The target is a ribosome-associated heat shock protein from Thermotogota, implicated in recycling of the 50S subunit.

Target sequence: MRLDKFLKTNRIIKRRTVAQEVAKAGLVKKDGRILKPSYEVKPGDILEVSYGRRTLKILVTDDMKYQILEERFRGDEDEESN

Starting antibody Fv, numbered sequentially along each chain: VH: QVQLQESGPGLVKPSETLSLTCTVSGGSISSSLYSWGWIRQPPGKGLEWIGSIFYSGTALYNPSLKSRVTISVDTSKNQFSLKMNSMTAADTAVYYCARGGLPGPSSGGFRSADVFGYWGQGTLVTVSS VL: QSALTQPPSVSGAPGQRVAISCTGSSALIGEDSRVHWYQQLPRTAPKLLIYGNSNRASGVPDRFSGSQSGTSASLVITGLQPEDEADYFCQSFDYSAKYAVFGTGTKVTVL

This is the structural model for those sequences.
């Protein structure tokens, strides 16, 4: 499954075009390496996703879902837009 | 408040299988935000992580123990369990169950399943020859 | 597996400062890893003291502080009190190898 589709399907990022843009911006990593939107996600991958002020580390499960390992927010974290 | 309590035998014969259960009260085991861990401590020695499980059944294991350890979750009983095969004298330890996650409400914009915020009181397991 | 190494013991008189080091590989202590600290009073379970390198858990006095630099983390106790006599463990998670590691432990003695 492509990374951009994985992020959208699991509702980590609502829209696939936004997931693609986030990955292109270098905001999705595995083992410190930036992943392309076309990266083939595998069970057991630990991915770091930064979107907005939120950073997630997730474990990809065998059913192509995920478990949260860490979640943090950067700076003063209220979203300006609602 | 979340509370964890270990239960199981205090004495195990060499080569036999240890089975321990952790009962969770004051909170639900069914959460994508927490992990459920087993940690042991030989008398007078340090802490060793055995493994952790999420309520989905996904588990992570200490690579040195993985071949003989199984962790499972029973969400209907609000419990998770440890099974360890081929016990030896070296496995004599206090066994703790723990919740991976911060104690109390997460209000500071940081959550982690890799920090153990709540611990059971521990149960001594002796492997006698 | 990589280890987190701590001094076996440190000591201080009441009111003094003690520091406990925790050293390891860059996979365990570094940019992508958080170090946590636990206090274990005699014959009790460990209790979370510091999380995410430097955040105090609820109810932990501000004389306890944590920091991380390079491949080293440090727990500092200022104004040492008799009730601080305990074992202290650091802990991290290696996200690449998918396992948690506890430090070797440090006994703090109050003189």
């Amino acid at each position: 499954m492509r990374l951009d589709k994985f992020l959208k399907t699991n509702r980590i990022i609502k829209r696939r075009t936004v997931a693609q843009e986030v990955a292109k911006a270098g905001l999705v990593k595995k083992d410190g390496r930036i992943l392309k939107p076309s990266y083939e996600v595998k069970p057991g991958d630990i991915l770091e996703v930064s979107y907005g002020r939120r950073t997630l580390k997730i474990l990809v499960t065998d059913d192509m879902k995920y478990q949260i390992l860490e979640e943090r927010f950067r700076g003063d974290e209220d979203e300006e837009s609602n | 408040q979340v509370q964890l309590q270990e239960s199981g035998p205090g004495l195990v014969k060499p080569s036999e299988t240890l089975s321990l259960t952790c009962t969770v009260s004051g909170g639900s085991i069914s959460s994508s935000l927490y992990s459920w861990g087993w940690i042991r401590q030989p008398p007078g020695k340090g802490l060793e992580w055995i493994g952790s499980i999420f309520y989905s059944g996904t588990a992570l294991y200490n690579p040195s123990l993985k071949s003989r350890v199984t962790i499972s979750v029973d969400t209907s009983k609000n419990q998770f369990s440890l099974k360890m095969n081929s016990m030896t004298a070296a496995d004599t330890a206090v066994y703790y169950c723990a919740r991976g996650g911060l104690p109390g409400p997460s209000s500071g914009g940081f959550r982690s399943a890799d920090v153990f915020g709540y611990w059971g009181q521990g149960t001594l397991v002796t492997v006698s020859s | 597996q990589s280890a987190l190494t701590q001094p076996p013991s440190v000591s201080g008189a009441p009111g003094q400062r003690v520091a406990i080091s925790c050293t390891g590989s860059s996979a365990l202590i570094g940019e992508d890893s958080r170090v946590h600290w636990y206090q274990q009073l005699p014959r009790t379970a460990p209790k979370l003291l510091i999380y995410g390198n430097s955040n105090r858990a609820s109810g932990v006095p501000d004389r306890f502080s944590g920091s991380q630099s390079g491949t080293s983390a440090s727990l500092v106790i200022t104004g040492l009190q008799p009730e601080d006599e305990a074992d202290y463990f650091c802990q991290s998670f290696d996200y690449s190898a998918k396992y948690a590691v506890f430090g070797t432990g440090t006994k703090v003695t109050v003189l």

All structures and outcomes here came from computational predictions, and none was measured in an experiment.

The first variant changed heavy Arg111 to His in CDR-H3, and it underperformed the starting design in silico. The arginine had packed against target Glu71 and formed both a salt bridge and a backbone hydrogen bond with it, despite lying near the like charge of target Arg54. With histidine, the complex could not be modelled reliably. A shorter, mostly neutral side chain was probably a poor partner for the glutamate, and the starting design remained the incumbent.

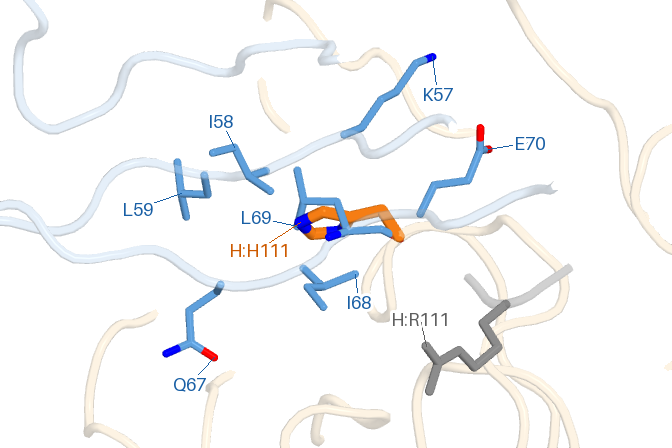
Heavy Arg111 to His, overlaid on the earlier design's pose near target Lys57 to Leu59 and Gln67 to Glu70, with the old side chain gray, the new one orange and target residues blue. Here and below, any dashes link polar atoms that lie close in one sampled model; the text counts only contacts that most of the models share.

Light Asp32 to Arg, in CDR-L1, was predicted to stabilize the complex. Both residues made a hydrogen bond to target Lys57 through the backbone, but the aspartate had also placed a negative charge close to target Glu48. Since arginine gained no salt bridge, relief of that repulsion was the likeliest explanation. This variant became the incumbent.

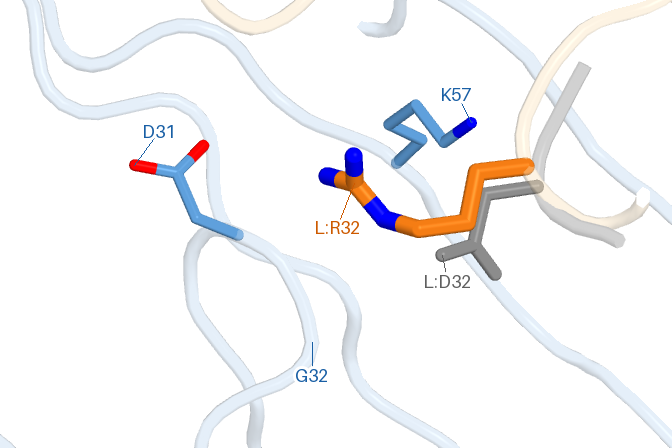
Light Asp32 to Arg, with target Asp31, Gly32 and Lys57.

Changing heavy Arg111 to Lys left predicted binding about the same. In the incumbent's model, the arginine showed only its backbone hydrogen bond to target Glu71; lysine kept that bond and formed a salt bridge as well. Set beside the histidine result, this suggested that the position suited a long, positive side chain of either kind. The incumbent kept its arginine.

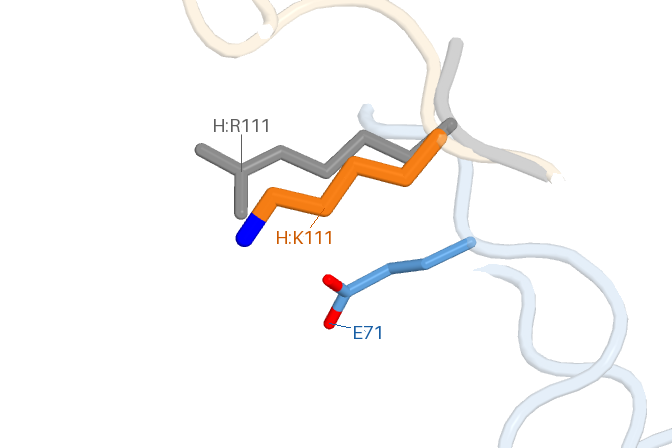
Heavy Arg111 to Lys, beside target Glu71.

The next variant combined heavy Phe54 to Tyr and heavy Thr58 to Ile in CDR-H2 with heavy Ser112 to Gly in CDR-H3. It was inferior by the score and was dropped. Phe54 had rested against target Leu59, Gln67 and Leu69, Thr58 against target Leu59 and Thr61, and Ser112 had only grazed target Leu69 and Glu70. No dependable binding arrangement emerged for the variant. An added hydroxyl, a bulkier side chain or a looser loop could each have been responsible.

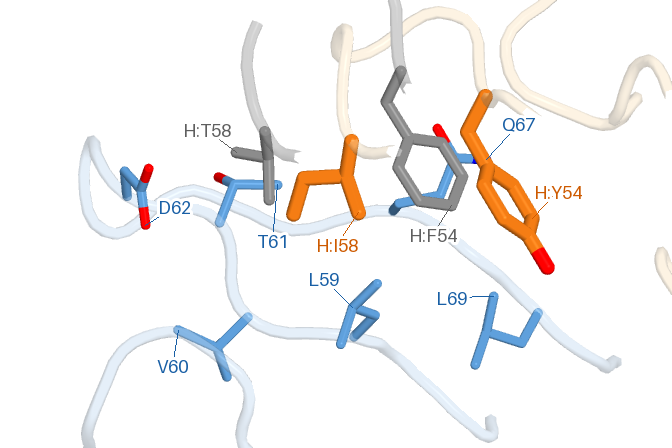
Heavy Phe54 to Tyr and heavy Thr58 to Ile, with target Leu59 to Asp62, Gln67 and Leu69.

With light Tyr95 to Glu, in CDR-L3, predicted binding was weaker, and the edit was set aside. The tyrosine had lain across target Ile46, Lys57 and Leu69, where two aliphatic side chains and the hydrocarbon stem of a lysine offered a good surface for a ring. The glutamate variant's placement was too uncertain to read contacts from. Presumably a charge complementary to the lysine could not replace broad nonpolar packing.

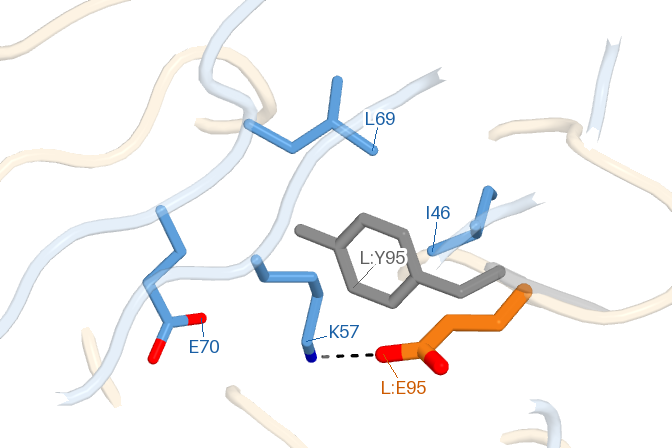
Light Tyr95 to Glu, with target Ile46, Lys57, Leu69 and Glu70.

Heavy Ala113 to Val, in CDR-H3, outperformed the incumbent in silico and took its place. Alanine had held target Leu69 through a hydrogen bond between the two backbones. Valine preserved that bond and added side-chain packing against the same leucine. Its branched, nonpolar shape also favors an extended backbone, which may have suited pairing with a target strand. Elsewhere, light Ser96 gained a hydrogen bond to target Asp31, while heavy Phe54 lost contact with target Leu59.

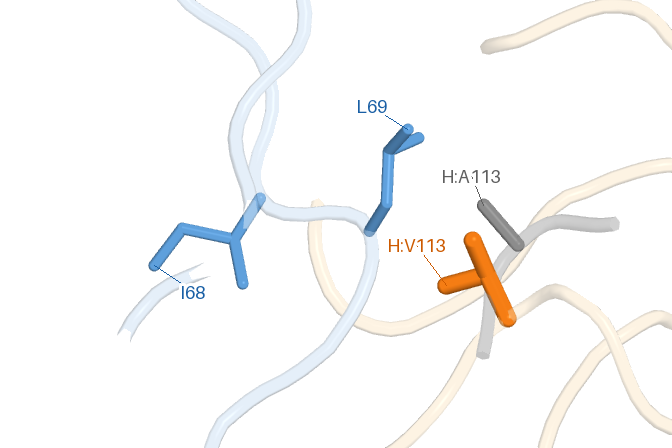
Heavy Ala113 to Val, next to target Ile68 and Leu69.

Light Ser96 to Leu, in CDR-L3, was expected to give a weaker binder. The serine's hydrogen bond to Asp31, in a target loop, gave way to simple packing, and light Arg32 lost its contact with that aspartate. Heavy Ser112 picked up a hydrogen bond to the backbone of target Leu69, apparently without compensating. A large greasy side chain was probably a poor neighbor for a carboxylate, and serine stayed.

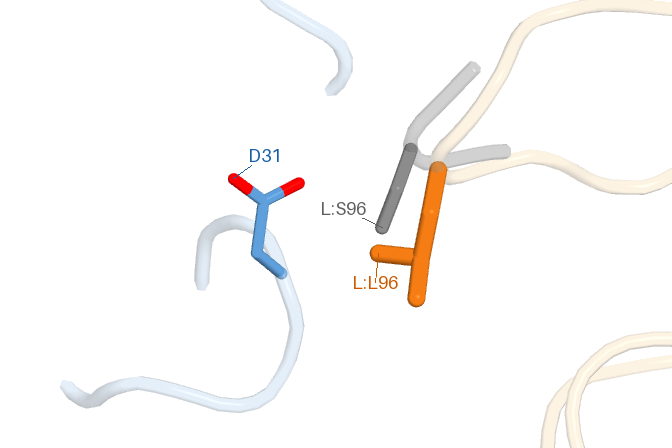
Light Ser96 to Leu, beside target Asp31.

Heavy Ser107 to Glu and heavy Gly108 to Leu, both in CDR-H3, were then paired with light Tyr95 to Arg. The variant underperformed by a wide margin in silico. Heavy position 107 had no consistent target contact either way, and the new leucine merely brushed target Phe73. Light Arg95 still lay against target Lys57, now pairing like charges, but lacked the tyrosine's contacts with target Ile46 and Leu69. Light Arg32 gained a salt bridge to target Glu48, and light Ser96 lost its hydrogen bond. Removing the ring was a plausible cause, given the earlier glutamate result, though it was not isolated here. None of the edits was kept.

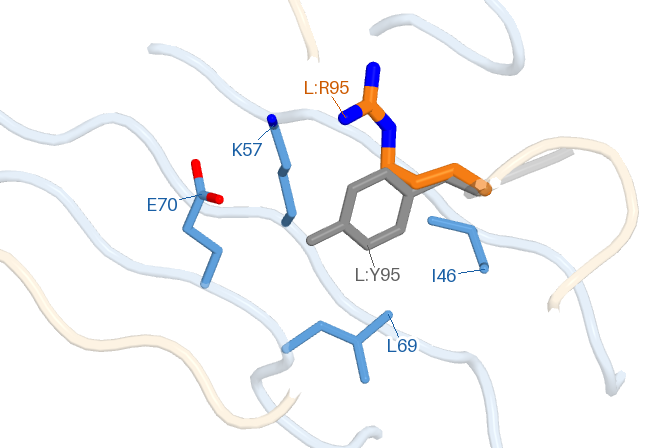
Light Tyr95 to Arg, with target Ile46, Lys57, Leu69 and Glu70.

Another variant carried heavy Ser32 to Asn in CDR-H1, heavy Gly109 to Asp in CDR-H3 and light Arg32 to Asn. It was predicted to destabilize the complex and was discarded. The three positions retained their backbone hydrogen bonds, to target Gln67, Phe73 and Lys57 respectively. However, light position 32 stopped packing against target Asp31 and light Ser96 lost its bond to that residue, while heavy Arg111 gained packing with target Glu71. These modest shifts did not single out a culprit.

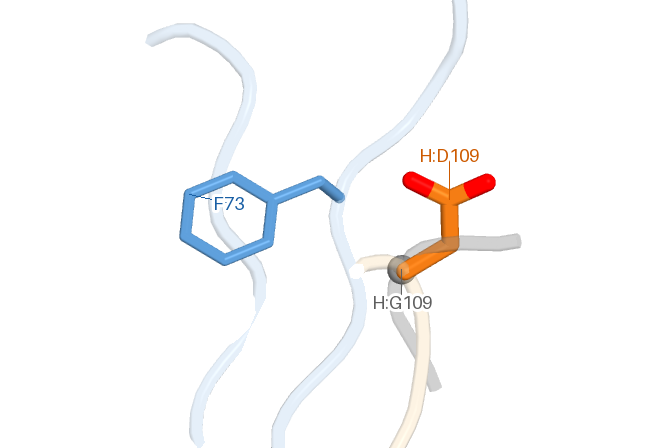
Heavy Gly109 to Asp, beside target Phe73.

Light Arg32 to Asn appeared again, with heavy Ser107 to Thr and, in CDR-L3, light Lys98 to Val. Predicted binding was much weaker, so the incumbent stood. Heavy position 107 still had no lasting hold on the target, and light Asn32 again kept the bond to target Lys57 while losing target Asp31, as did light Ser96 its bond to that aspartate. Light Lys98 had packed against target Gly44 and Ile46 and hydrogen-bonded to the glycine's backbone, whereas valine touched only the isoleucine. The loss could not be apportioned among the edits.

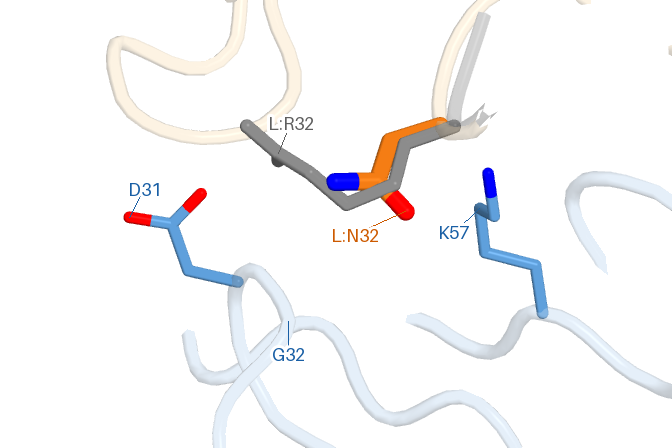
Light Arg32 to Asn, with target Asp31, Gly32 and Lys57.

On its own, light Lys98 to Met was far inferior by the score and was rejected. Methionine is nearly as long as lysine and still packed against target Ile46, but it lacks the amino group to donate a hydrogen bond, and both interactions with target Gly44 disappeared. The changes spread: heavy Thr58 left target Thr61, heavy Leu60 left target Leu59, and light Ser96 lost its hydrogen bond. Heavy Arg111 and Ser112 gained packing against target Glu71 and Glu70, respectively. The lysine's tip seemed to help anchor the antibody.

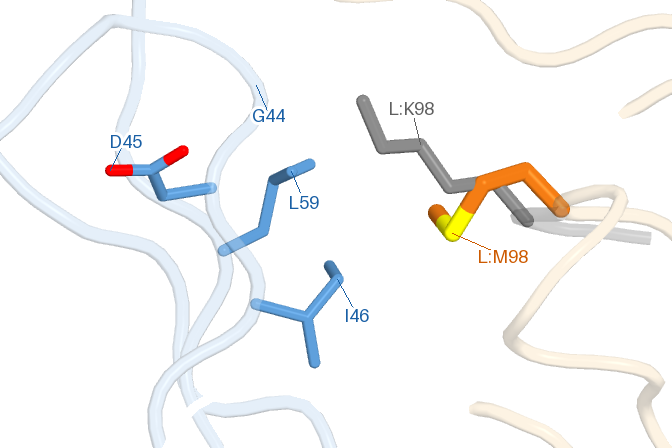
Light Lys98 to Met, with target Gly44, Asp45, Ile46 and Leu59.

Light Lys98 to Val, now tested alone, was also expected to be a weaker binder, and lysine was retained. Valine kept the packing against target Ile46 and lost target Gly44, without the wider rearrangement seen with methionine. Both nonpolar replacements thus pointed to the value of a donor that could reach the target backbone. The milder loss here also suggested that the accompanying edits had contributed to the earlier valine variant's steep drop.

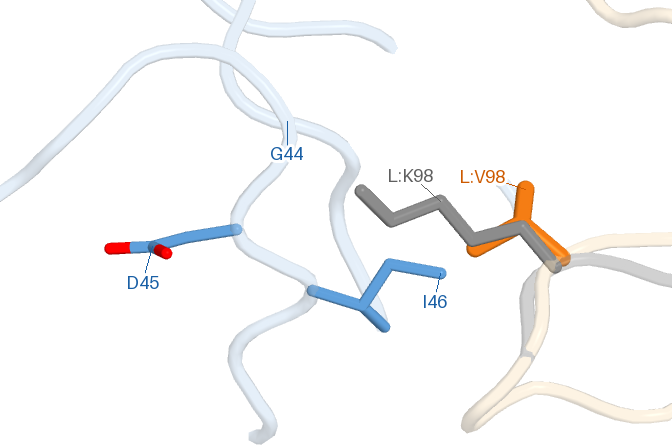
Light Lys98 to Val, with target Gly44, Asp45 and Ile46.

Heavy Ser32 to Asp made no appreciable difference in silico and was not adopted. The backbone hydrogen bond to target Gln67 persisted, as it had with asparagine, which suggested that this contact depended little on the side chain. A salt bridge appeared between light Arg34 and target Glu70, without a clear benefit.

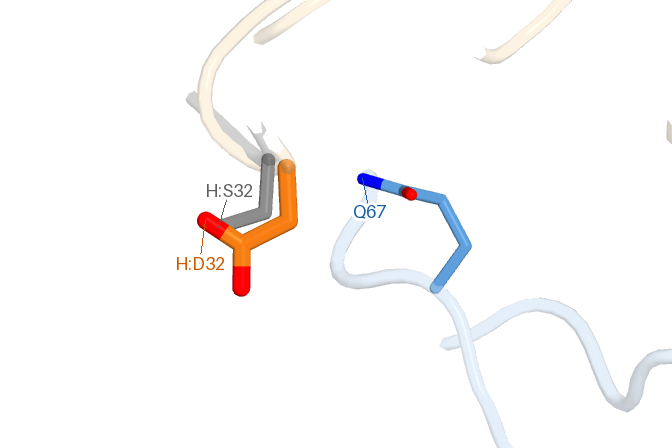
Heavy Ser32 to Asp, beside target Gln67.

Heavy Leu60 to Phe in CDR-H2, heavy Gly108 to Asn and light Arg32 to Thr came together in a variant that was superior by the score and became the incumbent. Where leucine had reached only target Leu59, the larger ring also covered target Ile46. Heavy Asn108 lightly touched target Phe73, and light Thr32 kept the backbone bond to target Lys57 while giving up packing against target Asp31.

Around them, heavy Thr58 shifted from target Thr61 to Leu59, light Arg34 formed its salt bridge with target Glu70, and light Ser96 traded its hydrogen bond to target Asp31 for packing. Heavy Gly109 lost its backbone bond to target Phe73. Broader hydrophobic coverage was an appealing explanation, but the credit belonged to the combination. It did show that light position 32 could do without a positive charge.

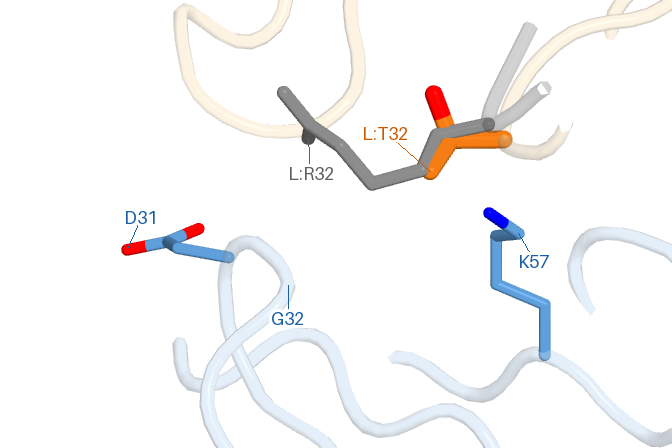
Light Arg32 to Thr, with target Asp31, Gly32 and Lys57.

Heavy Ser112 to Arg, joined by light Asn53 to Arg and light Asn55 to Ile in CDR-L2, was predicted to destabilize the complex severely. Heavy Arg112 packed against target Glu70 and formed a salt bridge with it, where serine had made only glancing contact. Neither light position engaged the target consistently, before or after. Meanwhile, heavy Phe110 and light Arg34 both lost their interactions with target Glu70, and light Thr32 lost its bond to target Lys57. The new arginine may have displaced the glutamate's existing partners, although indirect effects of the light edits could not be excluded. The incumbent was unchanged.

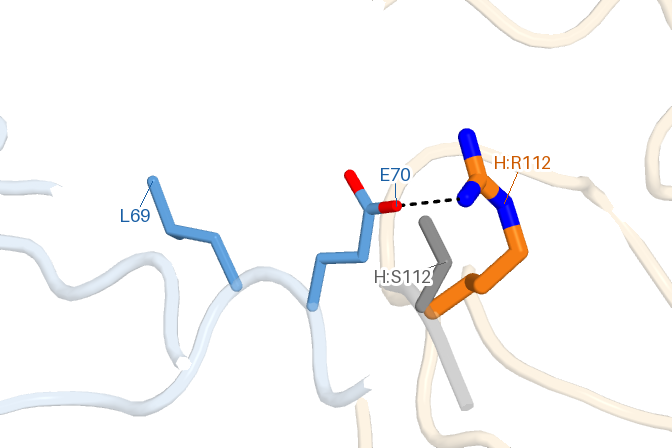
Heavy Ser112 to Arg, with target Leu69 and Glu70.

Reverting heavy Asn108 to Gly gave weaker predicted binding, so asparagine stayed. Either residue only skimmed target Phe73, and direct contact did not explain the difference. However, heavy Arg111 lost packing against target Ile68, light Arg34 against target Arg72, and light Ser96 against target Asp31. Asparagine may have helped indirectly, by restraining a loop that glycine left more flexible.

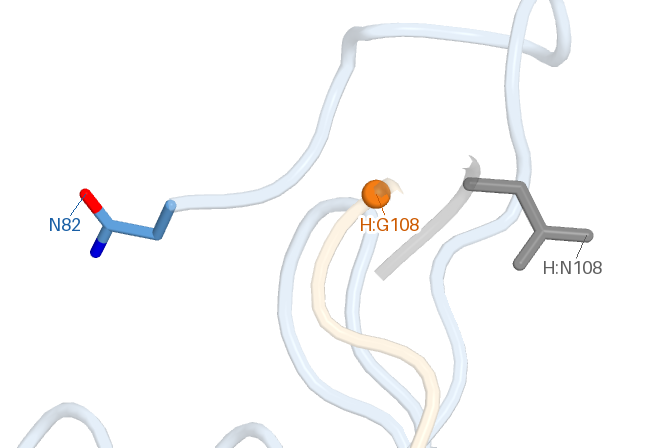
Heavy Asn108 to Gly, with target Asn82.

The best design overall therefore differed from the start by heavy Leu60 to Phe, heavy Gly108 to Asn, heavy Ala113 to Val and light Asp32 to Thr. It was expected to be a far stronger binder than the starting antibody, with moderate confidence in its modelled interface.

Final sequence: VH: QVQLQESGPGLVKPSETLSLTCTVSGGSISSSLYSWGWIRQPPGKGLEWIGSIFYSGTAFYNPSLKSRVTISVDTSKNQFSLKMNSMTAADTAVYYCARGGLPGPSSNGFRSVDVFGYWGQGTLVTVSS VL: QSALTQPPSVSGAPGQRVAISCTGSSALIGETSRVHWYQQLPRTAPKLLIYGNSNRASGVPDRFSGSQSGTSASLVITGLQPEDEADYFCQSFDYSAKYAVFGTGTKVTVL

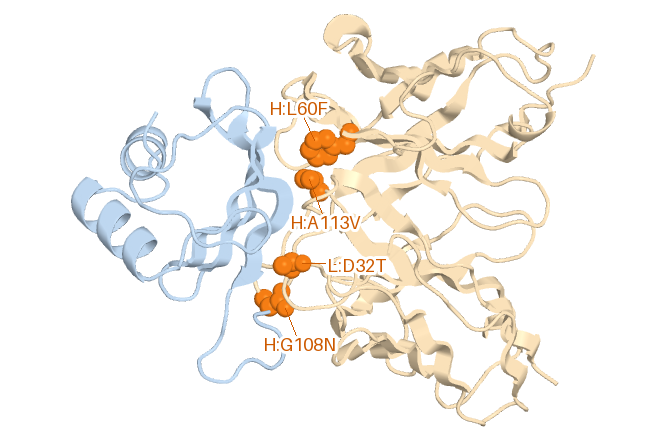
The whole final complex, with the target pale blue, the binder pale orange and side chains that differ from the start shown as orange spheres.

The predictions favored a binder that paired with the target's strand and covered the nonpolar surface beside it. Heavy Arg111 and Val113 supplied backbone hydrogen bonds to target Glu71 and Leu69, with a long positive side chain preferred at the first position and a compact, branched hydrophobic one at the second. Aromatic rings at heavy 54, heavy 60 and light 95 together covered target Ile46, Leu59 and Leu69, while heavy Phe110 lay against target Glu70 and Arg72. Around this core, the models favored lysine at light 98 to reach the backbone of target Gly44, a small polar residue at light 96 and asparagine over glycine at heavy 108.

The predictions argued against a negative charge at light 32, a charged replacement for light Tyr95, nonpolar residues at light 96 or 98, and histidine at heavy 111. More tentatively, they discouraged crowding target Glu70 with another arginine when light Arg34 already supplied its salt bridge.